Biochemist: This site on a RimJ/RimL family N-acetyltransferase from Rhodobacterales mixes exposed hydrophobic side chains with charges of both signs. How does a minibinder cover the former while satisfying the latter?

The target is: MTVPILRTQRLVLRALTSKDLEDVLRYAGDYEISQWLVVVPHPYTWSDAETFLQMDLAGELGNLWVITKDDAFIGVVSTGKGLGYWLVPSCWGQGIMTEAVHSVLSFHFSDSEETEINSSYFVGNHGSRRVLEKLGFVDVGAKVQFSVSRGANVDSRVVKLSRARWGQMNG

The starting binder is: MLNLSKEEMIKEFKEILKLAFSEIEKMTDDIKKEFEKLEKYFEAFKDPSANLDVDTEALEYMLLKLMYLYERFEEEKK

The predicted pose of the binder on its target:
Amino acid sequence: MTVPILRTQRLVLRALTSKDLEDVLRYAGDYEISQWLVVVPHPYTWSDAETFLQMDLAGELGNLWVITKDDAFIGVVSTGKGLGYWLVPSCWGQGIMTEAVHSVLSFHFSDSEETEINSSYFVGNHGSRRVLEKLGFVDVGAKVQFSVSRGANVDSRVVKLSRARWGQMNG
Amino acid sequence: MLNLSKEEMIKEFKEILKLAFSEIEKMTDDIKKEFEKLEKYFEAFKDPSANLDVDTEALEYMLLKLMYLYERFEEEKK
């Protein structure tokens, strides 16, 4: 199923296509990004990018959007196994991730019967923590995750956002 | 994603790697390198010292990647 186009003040969020794979390879291959993600290997290969597209097309990643700004690829957001995302480093610190995820959450809670959505972030990922806090996510605990890029276990915070809280904040 | 226990995922991972490497002569260098990379991750996942309460997201994702890589390998053999 193809995700709808989502439009914000600065961004257009759209479906992943094969034309995006050069950008996926470039940016998922950047350890500055992948060190904060669970499943992205380092080094990142063309085979990894092809499999990413195959998994998306097969529905394994749930709803996934490419984030674009001025027609340039700058990151991804998914709601598959919880809320996951990443953004190219040149776009950090500008409220872009919050803007993108806000539009995805608006769609998610309007399109599904789910009463909550989960996410997590590695301890030390201050940027992701701030994005999730701004969006209303509440810290509900900790877990240990294996980071593929680091090849090691890392401590993570677990966060949740209920439909009810989302409605109160945006409603 | 998969509806498998951790033990079932490890078993499936091992079986697919075994099947793939039984046909190593049919692999291109690139395909072989990708299977070897996944084999290294498998060794990390099956380590008994890592039997702490570790989230299984990475294991599940890498198993799915292995499944897709194996399908691609089978198709390329024609």

Structural biologist: Every structure and binding outcome here is predicted rather than measured. Mutations are in the binder, and the residues they touch are the target's. Each mutant is compared with the parent sequence, the best so far, and replaces it only by doing better.

Biochemist: Binder E34 hydrogen-bonds to target T45, while D53 grazes V144. Would you expect E to F at position 34 and D to N at position 53 to loosen the hold?

Structural biologist: Yes, the predicted hold loosens. F34 rests against S47 but cannot keep the hydrogen bond, which may be the cost.

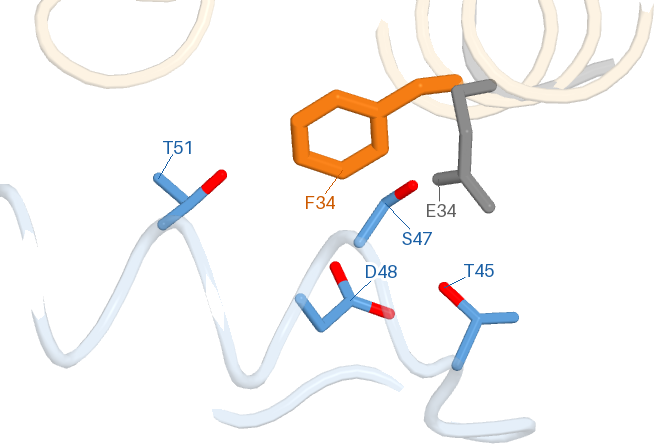
E to F at position 34, old side chain gray and new orange, with target T45, S47 and D48 in blue. Only one of the repeated predictions is pictured each time, with dashes for its possible hydrogen bonds; the text follows the consensus of the predictions, so the two can differ.

Biochemist: F45 contacts target F146, and R72 hydrogen-bonds to S47, T51 and Q54. How does affinity respond to F to W at position 45 and R to P at position 72?

Structural biologist: Predicted affinity falls sharply. Neither replacement keeps a stable contact, and proline probably disturbs the binder's third helix.

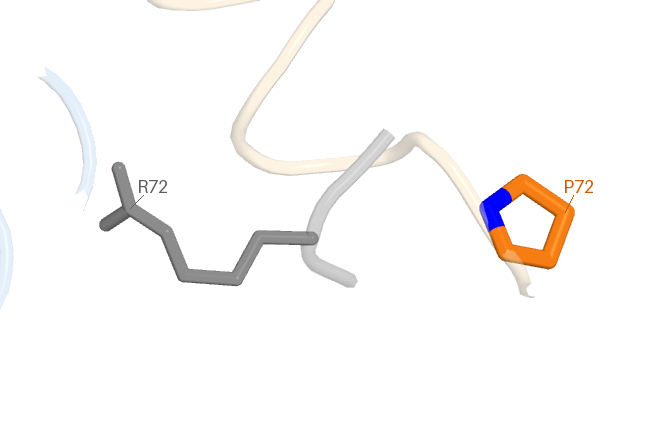
R to P at position 72, with the old binder overlaid on the new pose.

Biochemist: What's the outcome of E to D at position 34, the T45 partner, and V to I at position 54, a loop residue against V144, Q145 and N153?

Structural biologist: A predicted reduction in binding. D34 bonds to S47 instead, and I54 only skims the target, suggesting that side-chain length matters.

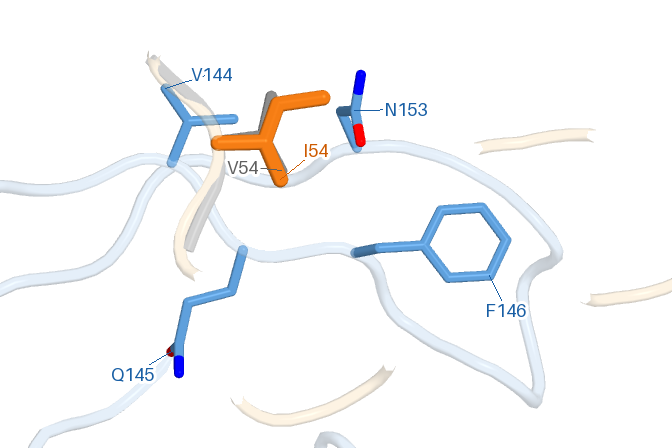
V to I at position 54, with target V144, Q145, F146 and N153.

Biochemist: A44 touches target F146, while D55 salt-bridges K143 and pairs backbones with V144. Would A to L at position 44 and D to Q at position 55 loosen the hold?

Structural biologist: Yes, greatly, in the prediction. Both new residues touch F146, but that apparently cannot replace the lost salt bridge and backbone pairing.

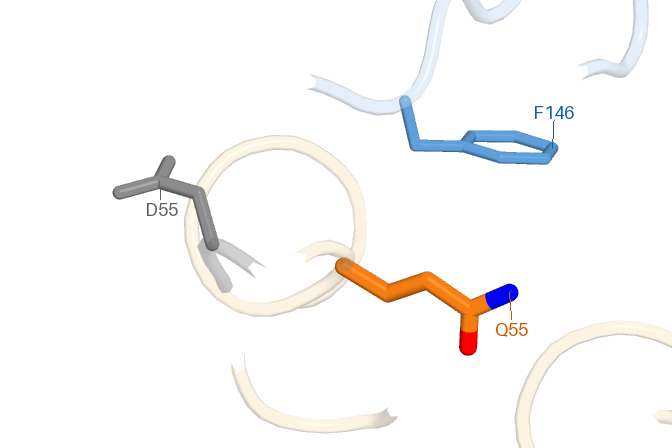
D to Q at position 55 near target F146, with the old binder overlaid on the new pose.

Biochemist: M1 brushes target E60 and K81, and A58 sits against F146. Describe the effect of M to S at position 1 and A to W at position 58.

Structural biologist: Predicted affinity falls steeply. W58 reaches V38, V39 and V148, but binder F45 and V54 lose packing. The large ring probably wedges them away.

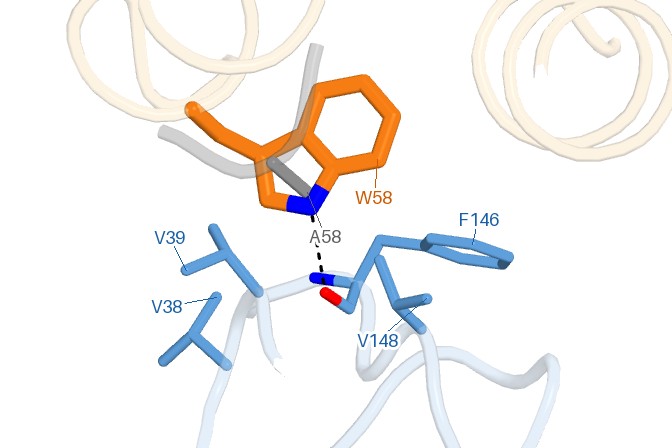
A to W at position 58, with target V38, V39, F146 and V148.

Biochemist: Y41 lies against target P41 and V148. What comes of Y to H at position 41, with M to F at position 1?

Structural biologist: No meaningful predicted shift. H41 keeps V148 and F1 grazes target E60, so the P41 contact looks dispensable.

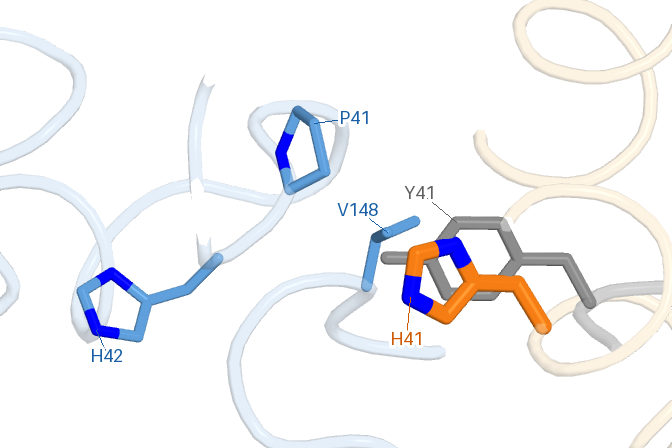
Y to H at position 41, with target P41, H42 and V148.

Biochemist: K65 salt-bridges target D48. Would K to R at position 65, with E to P at position 34, loosen the hold?

Structural biologist: Yes, the predicted hold loosens drastically. The pose is too uncertain to read contacts from, though proline may disrupt the second helix.

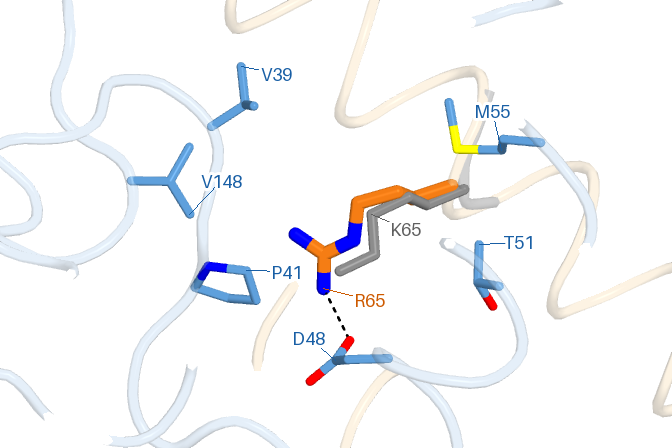
K to R at position 65, with target V39, P41, D48 and T51.

Biochemist: Back to the tyrosine on P41 and V148, and the hydrogen-bonding arginine. Describe the effect of Y to Q at position 41 and R to K at position 72.

Structural biologist: Predicted affinity rises, and this becomes the parent sequence. Q41 keeps V148, K72 salt-bridges target E50, and binder N51 bonds to N153. The new charge pair may help, but neither mutation is tested alone.

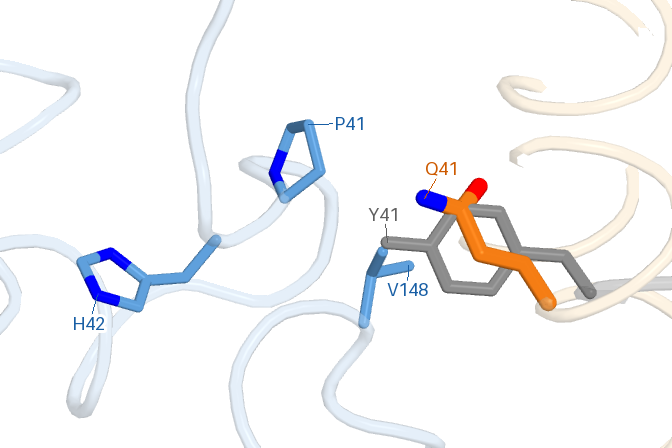
Y to Q at position 41, with target P41, H42 and V148.

Biochemist: What's the outcome of E to A at position 34 and K to R at position 65, the partners of T45 and D48?

Structural biologist: A reduction in predicted binding. A34 loses the T45 bond, and R65 trades D48 for the backbone of V39. Either loss could be responsible.

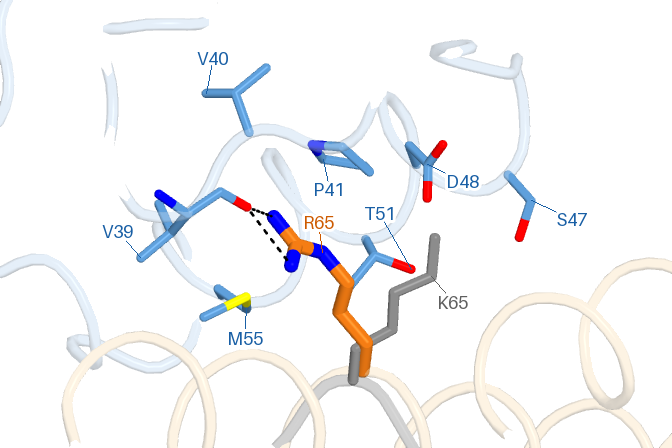
K to R at position 65, with target V39, P41, D48 and T51.

Biochemist: F45 and A58 both meet target F146. Would F to K at position 45 and A to T at position 58 loosen the hold?

Structural biologist: Yes, the modelled hold is far looser. T58 bonds to the F146 backbone, but K45 makes no lasting contact and binder V54 loses packing. New polar contacts seem a poor exchange for hydrophobic fit.

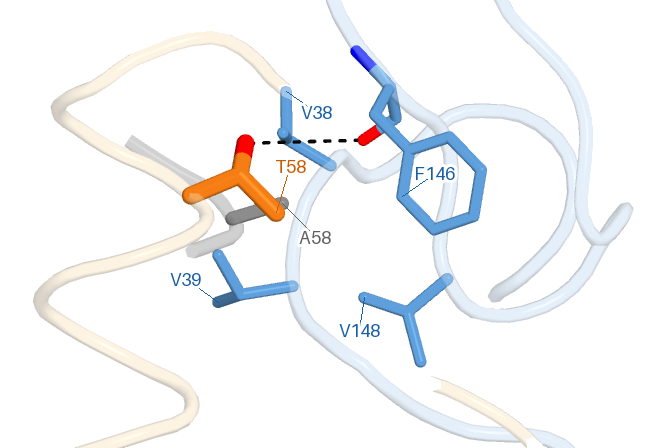
A to T at position 58, with target V38, V39, F146 and V148.

Biochemist: V54 rests on target V144 and Q145, and Y68 on Q54. How does affinity respond to V to E at position 54 and Y to V at position 68?

Structural biologist: Predicted affinity drops a long way. V68 shifts to T51, and E54 disengages, perhaps because a carboxylate suits that nonpolar contact poorly.

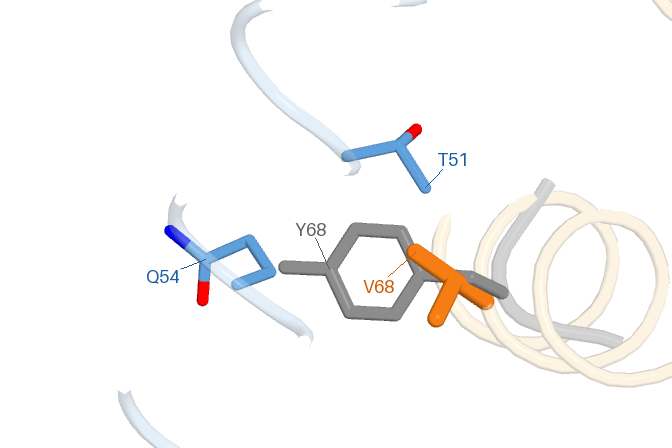
Y to V at position 68, with target T51 and Q54.

Biochemist: The M1 backbone now bonds to target E60, while P48 has no consistent partner. What comes of M to G at position 1 and P to A at position 48?

Structural biologist: A predicted improvement, so both enter the parent sequence. G1 only grazes target E60, but A48 meets F146 and bonds through its backbone to N153, while binder L52 gains V144. Removing proline plausibly lets this segment settle, though that mutation isn't isolated.

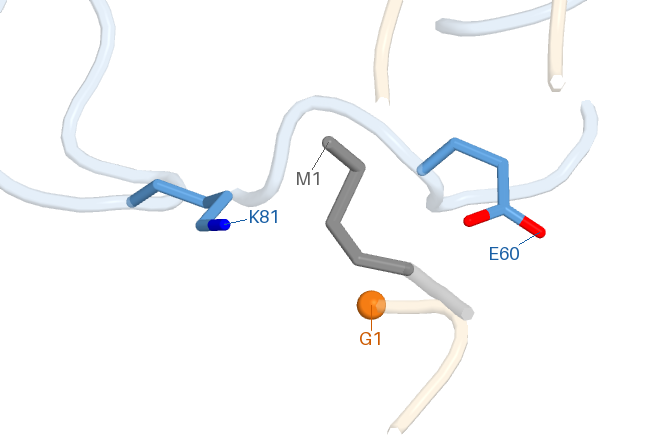
M to G at position 1, with target E60 and K81.

Biochemist: D53 skims target V144, and Y61 covers V39 and M55. Would D to E at position 53 and Y to H at position 61 loosen the hold?

Structural biologist: No, the predicted hold is about the same. Those contacts persist, so a smaller ring seems sufficient.

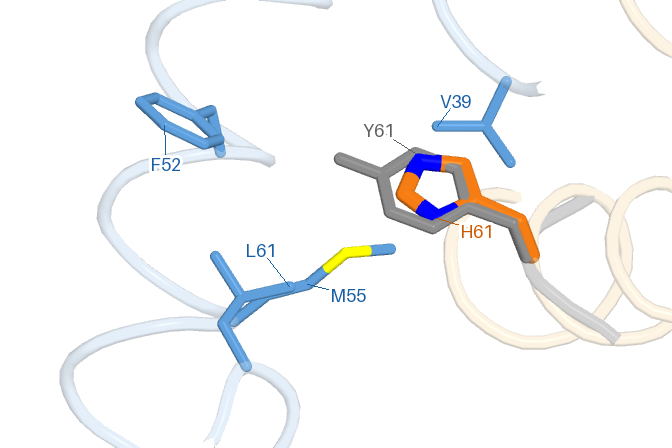
Y to H at position 61, with target V39 and M55.

Biochemist: A44 touches target F146, and L52 touches V144. Describe the effect of A to V at position 44 and L to Q at position 52.

Structural biologist: Predicted affinity holds steady. Both contacts survive, while V44 adds G151 and Q52 bonds to N153, with no evident benefit.

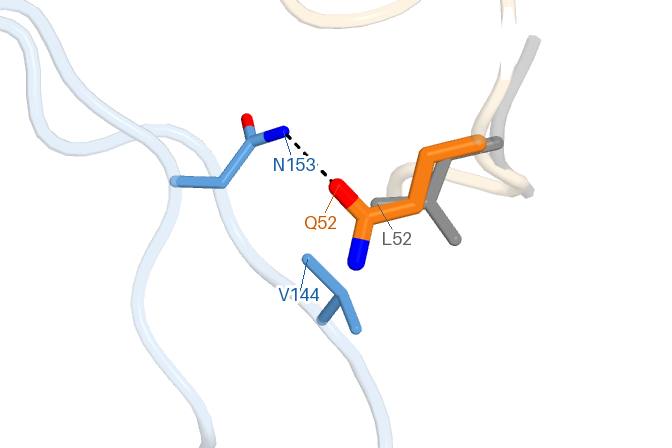
L to Q at position 52, with target V144 and N153.

Biochemist: What's the outcome of F to M at position 45 and A to I at position 58, both against F146?

Structural biologist: A large predicted reduction. Both still touch F146, but binder L52 and V54 leave V144. Every mutant enlarging position 58 disturbs V54, which suggests crowding.

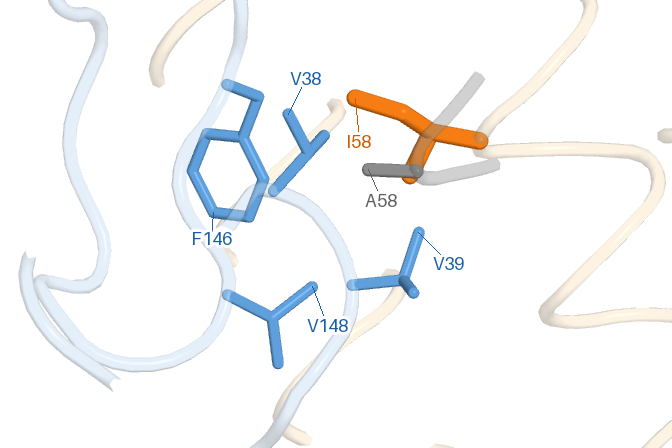
A to I at position 58, with target V38 and F146.

Biochemist: Binder D55 and E60 salt-bridge target K143 and K81. Would D to H at position 55 and E to N at position 60 loosen the hold?

Structural biologist: Yes, it is predicted to loosen. H55 retains the backbone pairing with V144, but both salt bridges disappear, the likely cause.

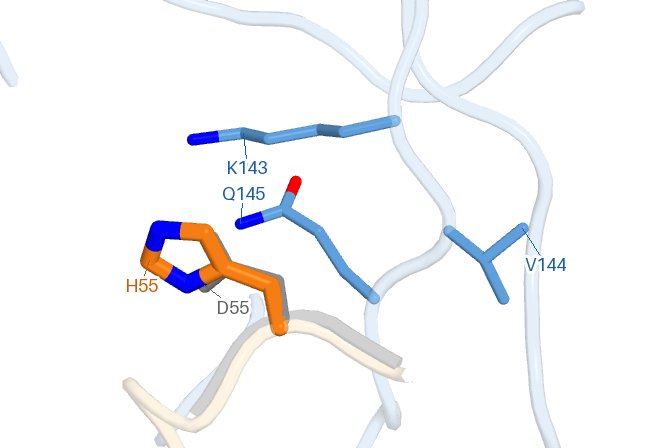
D to H at position 55, with target K143, V144 and Q145.

Biochemist: D29 has no regular contact, and L52 lies on V144. How does affinity respond to D to E at position 29 and L to K at position 52?

Structural biologist: Predicted affinity stays level. E29 remains uninvolved, and K52 still meets V144, presumably through its hydrocarbon stem.

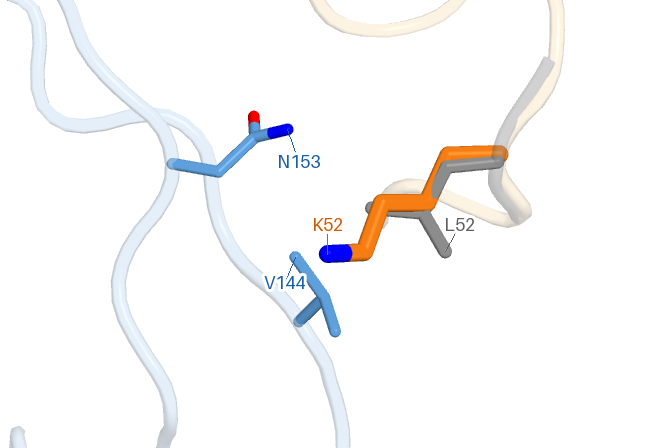
L to K at position 52, with target V144 and N153.

Biochemist: K37 engages target T45 and D48, while binder A48 contacts F146 and N153. What comes of K to R at position 37 and A to G at position 48?

Structural biologist: No meaningful predicted shift. R37 keeps both partners. G48 loses F146 but keeps the N153 bond, so its backbone may matter more than a methyl group.

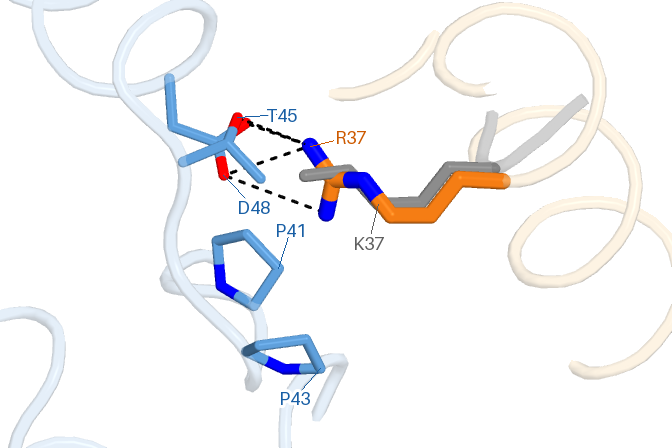
K to R at position 37, with target T45 and D48.

Biochemist: Which design is best overall?

Structural biologist: The one carrying G1, Q41, A48 and K72. It is predicted to bind far better than the start, with a confidently modelled interface: GLNLSKEEMIKEFKEILKLAFSEIEKMTDDIKKEFEKLEKQFEAFKDASANLDVDTEALEYMLLKLMYLYEKFEEEKK

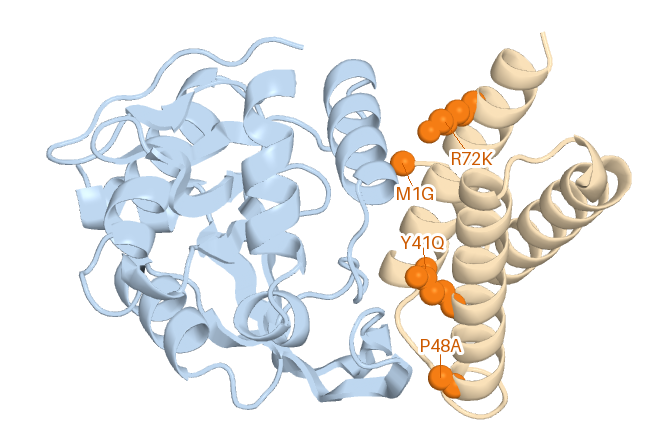
The final complex, target pale blue and binder pale orange, with side chains that differ from the start as orange spheres.

Biochemist: So what does this target want?

Structural biologist: The mutations come in pairs, so individual roles are inferred. The predictions favor snug hydrophobic packing around target F146 and V144, from binder F45, V54 and a small A58, with alanine or glycine at position 48. Around that, they favor acidic D55 and E60 facing target K143 and K81, positive residues at 37 and 65 facing D48, K72 facing E50, and E34 reaching T45. Binder positions 41, 52 and 61 tolerate some variety. The predictions disfavor bulk at 58, charge at 45 or 54, proline at 34 or 72, and giving up salt bridges.